# Nanobody variants against a Streptomyces ANTAR domain-containing protein

Our target is an ANTAR domain-containing protein from Streptomyces: MDRTVTTHGERQEWWKLTVELSGPDAAAGRELAELRAENEKLRRTAAGRMVIERALGMVSALVPCTGRRARTLLVDVAQHCDVSLRVVAAALVAGGEGEALPDGMRHELSRALRRFHATERH

Our starting nanobody, numbered sequentially along the chain, is: EVQLVESGGGLVQPGGSLTLSCAASGFTFRRYNDAWYRQAPGKKRELVAGIYLWGTITSMDSVKGRFTISRDNAKNSVYLQMNSLRAEDTAVYYCARIELFGGGTYSTEHWGQGTLVTVSS

Predicted starting complex, target first:
């Protein structure tokens, strides 16, 4: 029996407090964790967009073109390398900091630039 | 003061070769693309060959296999080796350095004064 040395009011309040701590505090904790996970996902998405914008700028500085045309060039490279656009962009940004591009990516970028130049002439 | 100085132009017979040089000075930032452009009389300036800061090379189709761009970072110099020259290669050739800022989101162009290449019999 849960009889303790308590008043009627204290016994009822003890049960309610236990349920409240288990229920609403646990639910609030799960929601906070879910919001933090979503916030982190949004931050990763924003970081990915930033690195893509930087790579587009690097390409466009030598070959003046619209951002759409520069994106198409990088998507072409990504498809031929079987990697995401973000992976290509990150490699180009790292290349600007002195890292070598992967050999396959360097080859595909050269090929993509040749097609790009052919289109510019027409 | 930043400066680009081209040299190596001149008169050459068809089928001949020339090496153009571009000496760069006064640049303190190392994020740049380098290129050679050319302009023939009555025509608009066109990109001949370029080299990105990460080393990837691009060139126009009409010079592929004949012209080679290279860069020597230790000498702060850019070169254009031109082989199998043709009359249509006659133009003023310009060295350009495109400095990158804001992680690549904007740029500033620097140009040399040009060097004349004449391909004639």
């Amino acid at each position: 029996m849960d009889r303790t040395v308590t008043t009627h009011g204290e016994r009822q309040e003890w049960w309610k407090l236990t349920v409240e701590l288990s229920g609403p505090d646990a639910a609030a904790g799960r929601e906070l964790a879910e919001l933090r996970a979503e916030n982190e996902k949004l931050r990763r998405t924003a970081a990915g967009r930033m690195v893509i914008e930087r790579a587009l700028g690097m390409v466009s500085a030598l070959v003046p073109c619209t951002g759409r045309r520069a994106r198409t060039l990088l998507v072409d490279v990504a498809q031929h390398c079987d990697v995401s656009l973000r992976v290509v962009a990150a490699a180009l940004v790292a290349g600007g900091e002195g890292e070598a591009l992967p050999d396959g990516m360097r080859h595909e970028l050269s090929r993509a630039l040749r097609r790009f130049h052919a289109t510019e002439r027409h | 003061e930043v400066q680009l100085v081209e040299s190596g132009g001149g008169l050459v017979q068809p089928g001949g070769s020339l090496t153009l040089s571009c000496a760069a000075s006064g640049f303190t930032f190392r994020r740049y693309n380098d290129a050679w452009y050319r302009q023939a009389p009555g025509k608009k300036r066109e990109l001949v060959a370029g080299i990105y800061l990460w080393g990837t090379i691009t060139s126009m189709d009409s010079v592929k296999g004949r012209f080679t761009i290279s860069r020597d970072n230790a000498k702060n110099s850019v070169y254009l080796q031109m082989n199998s020259l043709r009359a249509e290669d006659t133009a003023v050739y310009y060295c350009a350095r495109i400095e990158l800022f804001g992680g690549g989101t904007y740029s500033t162009e620097h140009w040399g004064q040009g060097t004349l290449v004449t391909v004639s019999s």

Every structure and every change in binding here is a computer prediction, with nothing measured at the bench.

## T58V

We begin with T58V, in the binder's CDR2, and predicted affinity increases sharply. The threonine rests against the target's L113 and hydrogen bonds to its H117. Valine, with a methyl in place of the hydroxyl, packs against target L113, R114 and H117, while the binder's Y52 takes over the hydrogen bond to H117. So this stretch of helix probably prefers a nonpolar neighbor, and the histidine still has a partner. This mutant becomes the parent sequence, the one we build on and compare against.

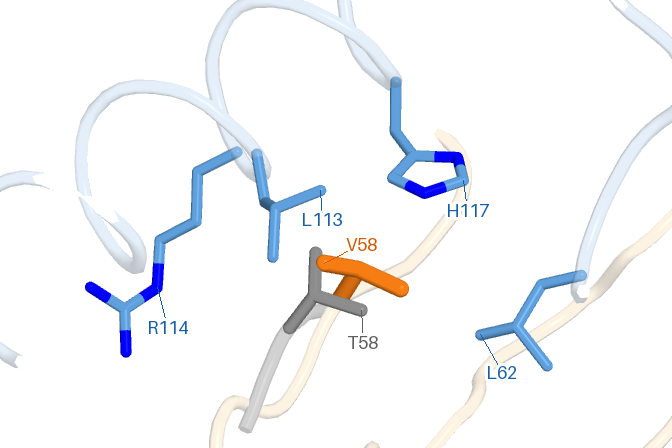
T58V is shown with the old side chain in gray, the new one in orange, and target L62, L113, R114 and H117 in blue. Here and below, any dashes link polar atoms that lie close in one sampled model; the description keeps to bonds found in a majority of the models.

## I57W + G103K

Next comes I57W + G103K, which brings a large decrease in predicted affinity. In the parent sequence, the backbone of I57 hydrogen bonds to target R114, and G103, in CDR3, grazes target R54, M58 and V93. The mutant has no reliable modelled pose. Either bulkier side chain might disturb its loop, but we cannot separate the two, and we keep neither.

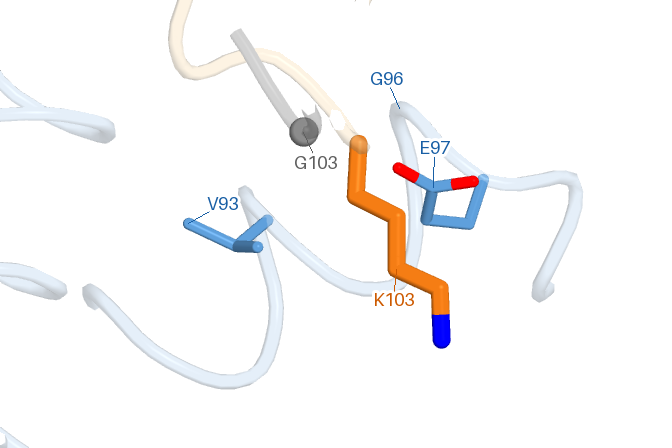
G103K is overlaid on the parent's pose, near target V93, G96 and E97.

## G104A

With G104A, one step further along CDR3, predicted affinity increases. Glycine only brushes the target's R54 and M58, whereas alanine packs against both. The added methyl plausibly fills a little space beside that helix, and it may also steady the loop. We carry G104A forward alongside T58V.

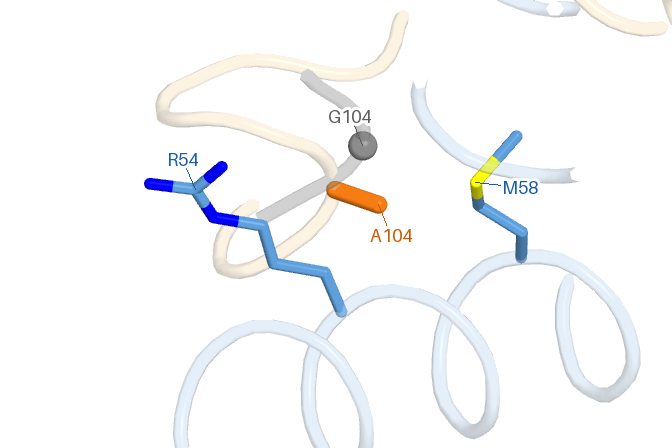
G104A sits beside target R54 and M58.

## I57R + I98Y

Now take I57R + I98Y: predicted affinity decreases steeply. Before the swaps, binder I57 makes its backbone hydrogen bond to target R114, and I98, in CDR3, lightly touches target A61 and L62. Afterward, the nanobody cannot be placed with any certainty. A new charge in CDR2 or a large ring in CDR3 could be responsible, but we have no contacts to tell us. The parent sequence stands.

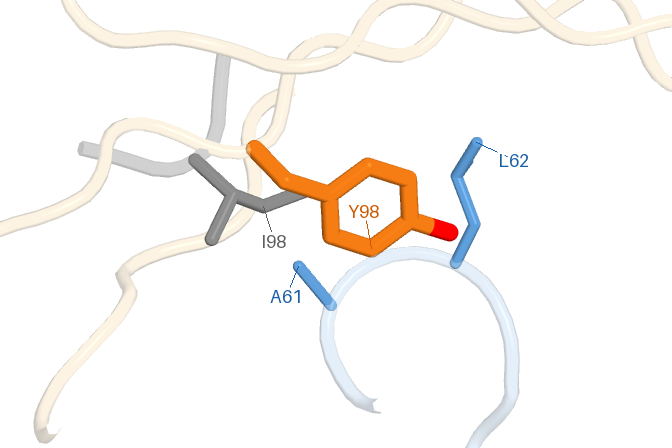
I98Y appears with target A61 and L62.

## R31H + L53Y

The mutant R31H + L53Y decreases predicted affinity. In CDR1, R31 lies against target G96 and forms a salt bridge with target E97; histidine trades both for a contact with target G98. In CDR2, tyrosine retains the leucine's contacts with target M58 and G96, adds G95, and hydrogen bonds to the target backbone at L92 and G96.

Notice that new hydrogen bonds do not guarantee a better design. The lost salt bridge or the cost of fitting a ring may outweigh them. We leave both swaps behind.

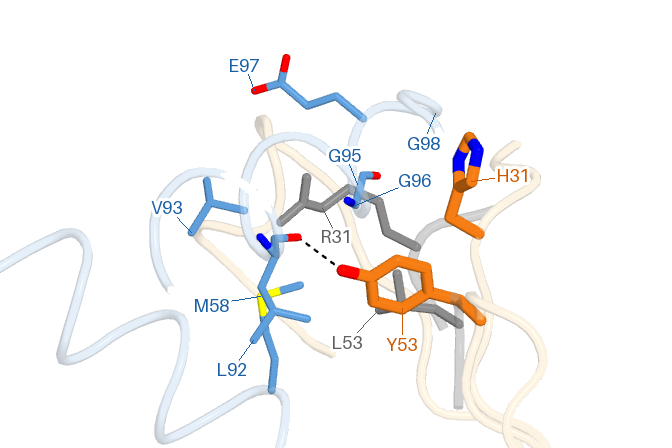
L53Y and R31H are shown among target M58, L92, G95, G96, E97 and G98.

## Y106R

Y106R leaves predicted affinity about the same. Neither side chain at this CDR3 position makes lasting contact with the target, which probably explains why a charge can replace a ring. Nearby, binder I98 gains a contact with target A61, and binder A104 loses one with target M58. We stay with tyrosine.

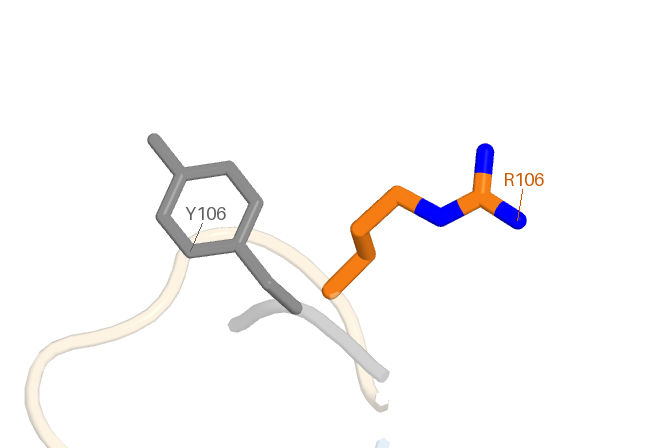
Y106R is shown with no target residue near enough to draw.

## T56V + A104L

Predicted affinity increases with T56V + A104L. In CDR2, T56 touches target S110 and L113 and hydrogen bonds to the serine. Valine gives up that bond, keeps both contacts and reaches target L109. In CDR3, leucine lies against target E53 and R54, where alanine meets R54 and M58. Elsewhere, binder R31 and W54 gain hydrogen bonds to the target backbone, at G98 and L92 respectively.

Valine seems suited to a leucine-rich helix face, and leucine can rest on the carbon stems of charged residues. Either could account for the gain, and both join the parent sequence.

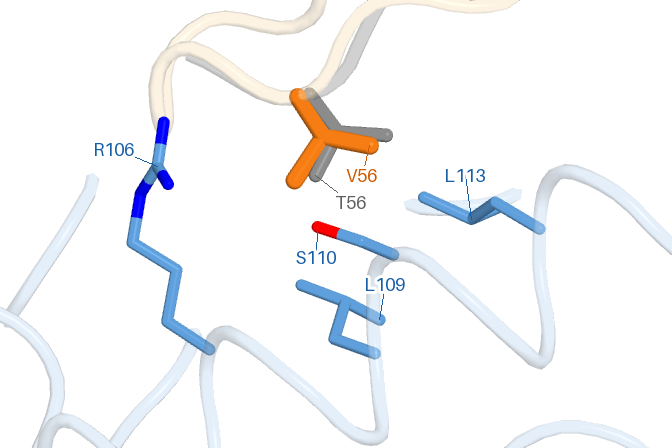
T56V faces target R106, L109, S110 and L113.

## I57L

What about I57L? Predicted affinity decreases. The backbone hydrogen bond from this CDR2 residue moves from target R114 to S110, one helical turn away. Isoleucine branches closer to the backbone than leucine does, so it may matter by shaping the binder's own chain. We keep I57.

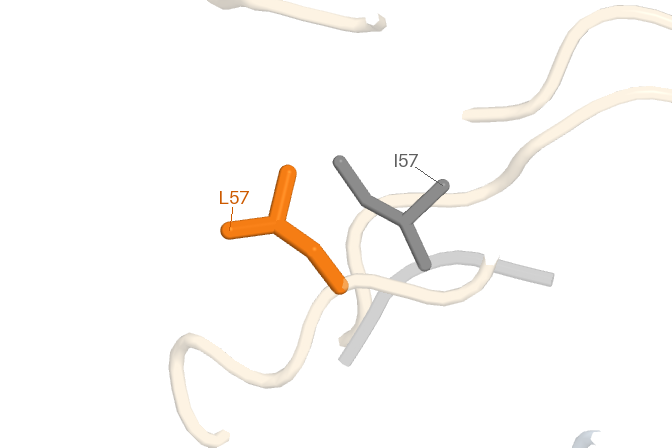
I57L appears alone, as no target residue lies close enough to include.

## Y52K

Y52K decreases predicted affinity heavily. This CDR2 tyrosine does two jobs: it packs against target V59, L62 and L113, and it hydrogen bonds to target H117. With lysine, no dependable pose emerges. We can infer that a flexible, charged chain is a poor substitute for a ring on this hydrophobic patch, and the parent sequence is unchanged.

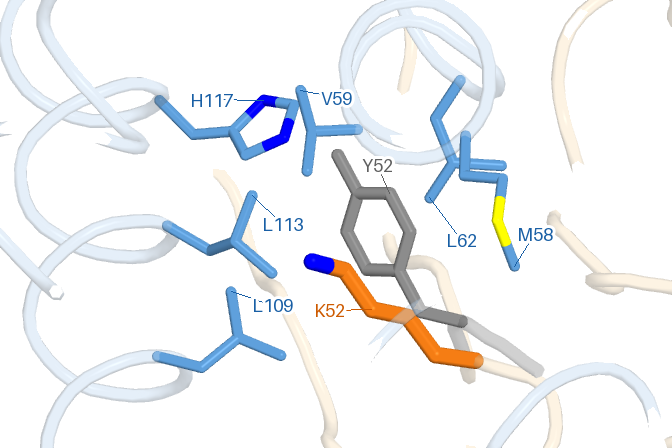
Y52K is superimposed on the parent's pose, with target V59, L62, L113 and H117 around it.

## Y52E

For the opposite charge, Y52E, the decrease in predicted affinity is also large. Again we get no trustworthy pose to set beside the tyrosine's packing and hydrogen bond. Since both charges fare badly, the likely trouble is losing the ring, burying a charge of either sign, or both. Y52 stays.

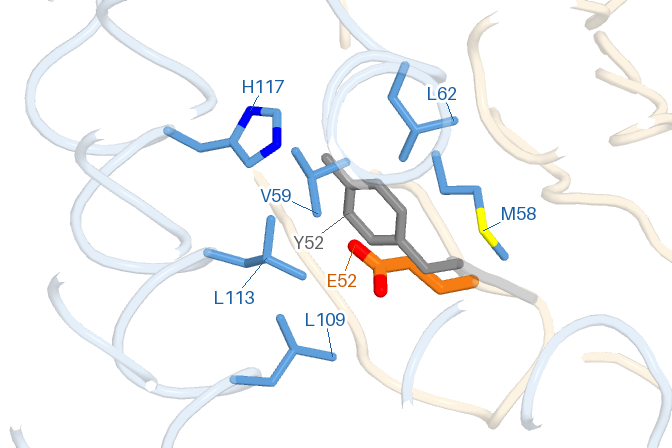
Y52E is laid onto the parent's pose amid target V59, L62, L113 and H117.

## F29S

Moving to CDR1, we see predicted affinity decrease with F29S. Neither residue holds a contact with the target, yet the pose shifts. Binder R31 and Y37 lose their hydrogen bonds to the target backbone at G98 and L62, while binder N33 and L53 settle against L62. Phenylalanine here commonly tucks into the nanobody's own core, so serine may loosen the loop from within. We retain F29.

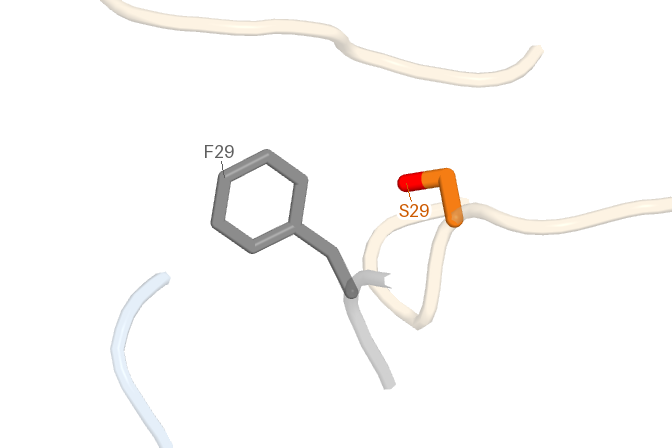
F29S is pictured without target residues, none being within range.

## Y32H + W54L

The pair Y32H + W54L produces a large decrease in predicted affinity. Binder position 32 has no stable target contact either way. W54, in CDR2, nestles among target M58, V59, L92, G95, L101 and L109. It also hydrogen bonds to the backbone of L92 and, through its own backbone, to target R106.

Leucine reaches only G95 and L101 of that pocket, and the nanobody shifts. An underfilled pocket is the natural suspect, although Y32H may contribute. Neither swap is kept.

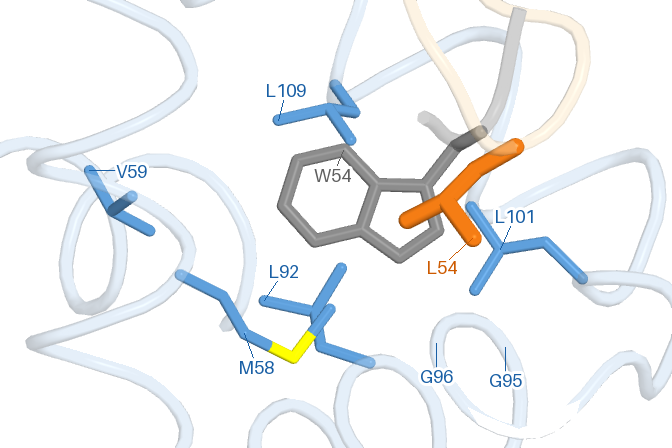
W54L is surrounded by target M58, V59, L92, G95, L101 and L109.

## R31L

With R31L, predicted affinity decreases sharply. The parent's arginine lies against target G98 and hydrogen bonds to its backbone; leucine touches target G96 instead. The whole pose moves, costing binder Y37 its hydrogen bond to target L62, and binder L47 and Y52 their contacts with target V63 and V59. A purely nonpolar side chain may sit poorly against this loop's polar backbone. We set the mutant aside.

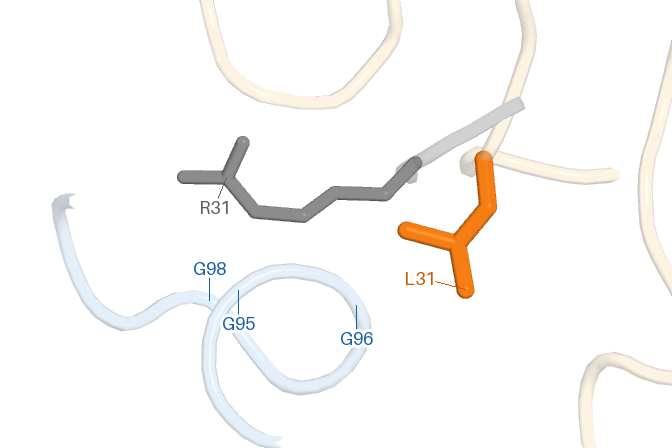
R31L lies next to target G95, G96 and G98.

## R31K + V56I

R31K + V56I decreases predicted affinity. Lysine leaves target G98 to form a salt bridge with target E97. Isoleucine meets target L109, S110 and L113, just as valine does, and binder L104 adds contacts with target M58 and G96. Perhaps leaving G98 is costly, or perhaps isoleucine crowds the helix; the pair cannot tell us which. The parent sequence holds.

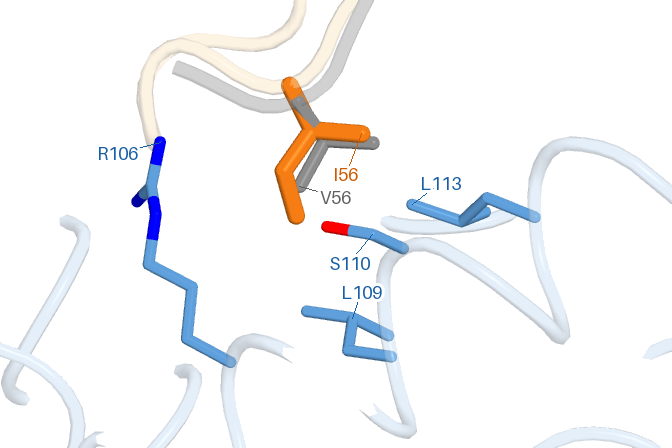
V56I is seen against target R106, L109, S110 and L113.

## R31D

Predicted affinity decreases with R31D. Aspartate contacts target G96 and gives up both of arginine's interactions with target G98. Its negative charge may also be unwelcome near target E97, though charge cannot be the whole story at this position, since neutral leucine does worse. We keep arginine.

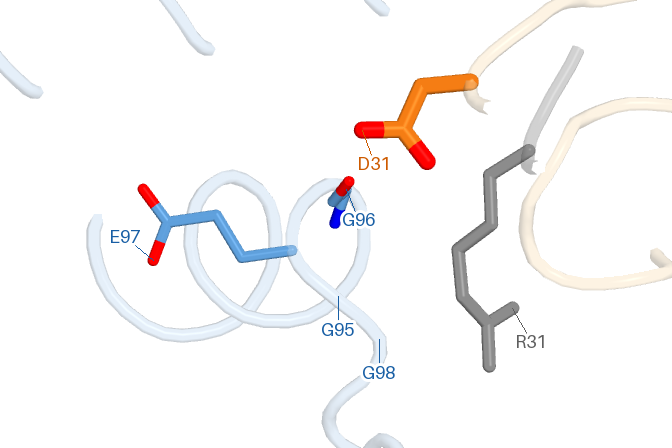
R31D is drawn with target G95, G96, E97 and G98.

## R31H

On its own, R31H leaves predicted affinity essentially unchanged. Histidine loses the hydrogen bond but stays against target G98, which leucine, lysine and aspartate all abandon. That suggests the packing matters more than the bond. It also casts suspicion on L53Y in the earlier pair, although that mutant has a different parent sequence. R31 remains.

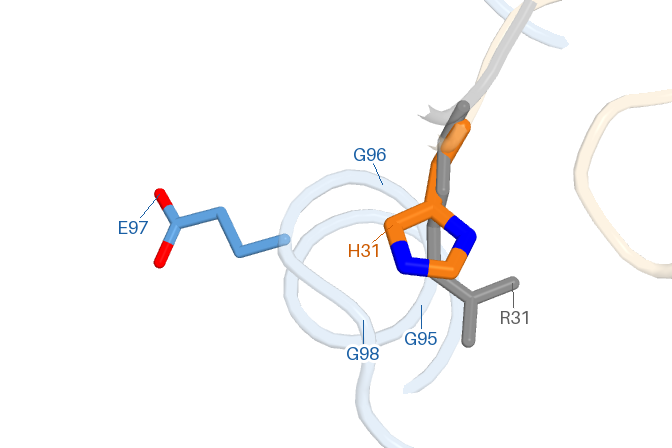
R31H is viewed alongside target G95, G96, E97 and G98.

## T56V + T58V + G104L

Our best design carries T56V + T58V + G104L, with the leucine arriving by way of alanine. Its predicted affinity is far higher than the starting nanobody's, and its interface is modelled with confidence.

Here is its sequence: EVQLVESGGGLVQPGGSLTLSCAASGFTFRRYNDAWYRQAPGKKRELVAGIYLWGVIVSMDSVKGRFTISRDNAKNSVYLQMNSLRAEDTAVYYCARIELFGGLTYSTEHWGQGTLVTVSS

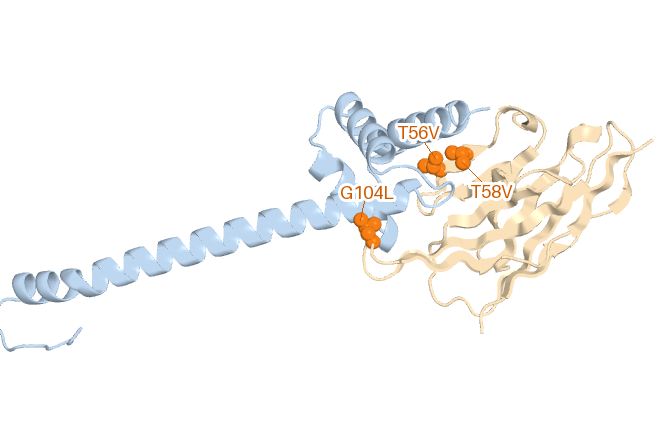
The final complex has the target in pale blue, the binder in pale orange, and the side chains that differ from the start as orange spheres.

So what does this target want? The predictions favor a largely hydrophobic CDR2: tyrosine at 52 against target V59, L62, L113 and H117, and probably tryptophan at 54 in the pocket around target L92 and L109. Along the helix bearing target L113, they favor valine at binder position 58, with isoleucine beside it at 57. In CDR3, position 104 benefits from a nonpolar side chain reaching target R54; leucine there and valine at 56 are supported only as a pair. At binder position 31, arginine or histidine against target G98 does best, while framework Y37 and L47 meet the target's L62 loop.

The predictions argue against a charge at binder position 52, leucine or aspartate at 31, and leucine at 57. They also favor keeping F29, which appears to support the interface without being part of it.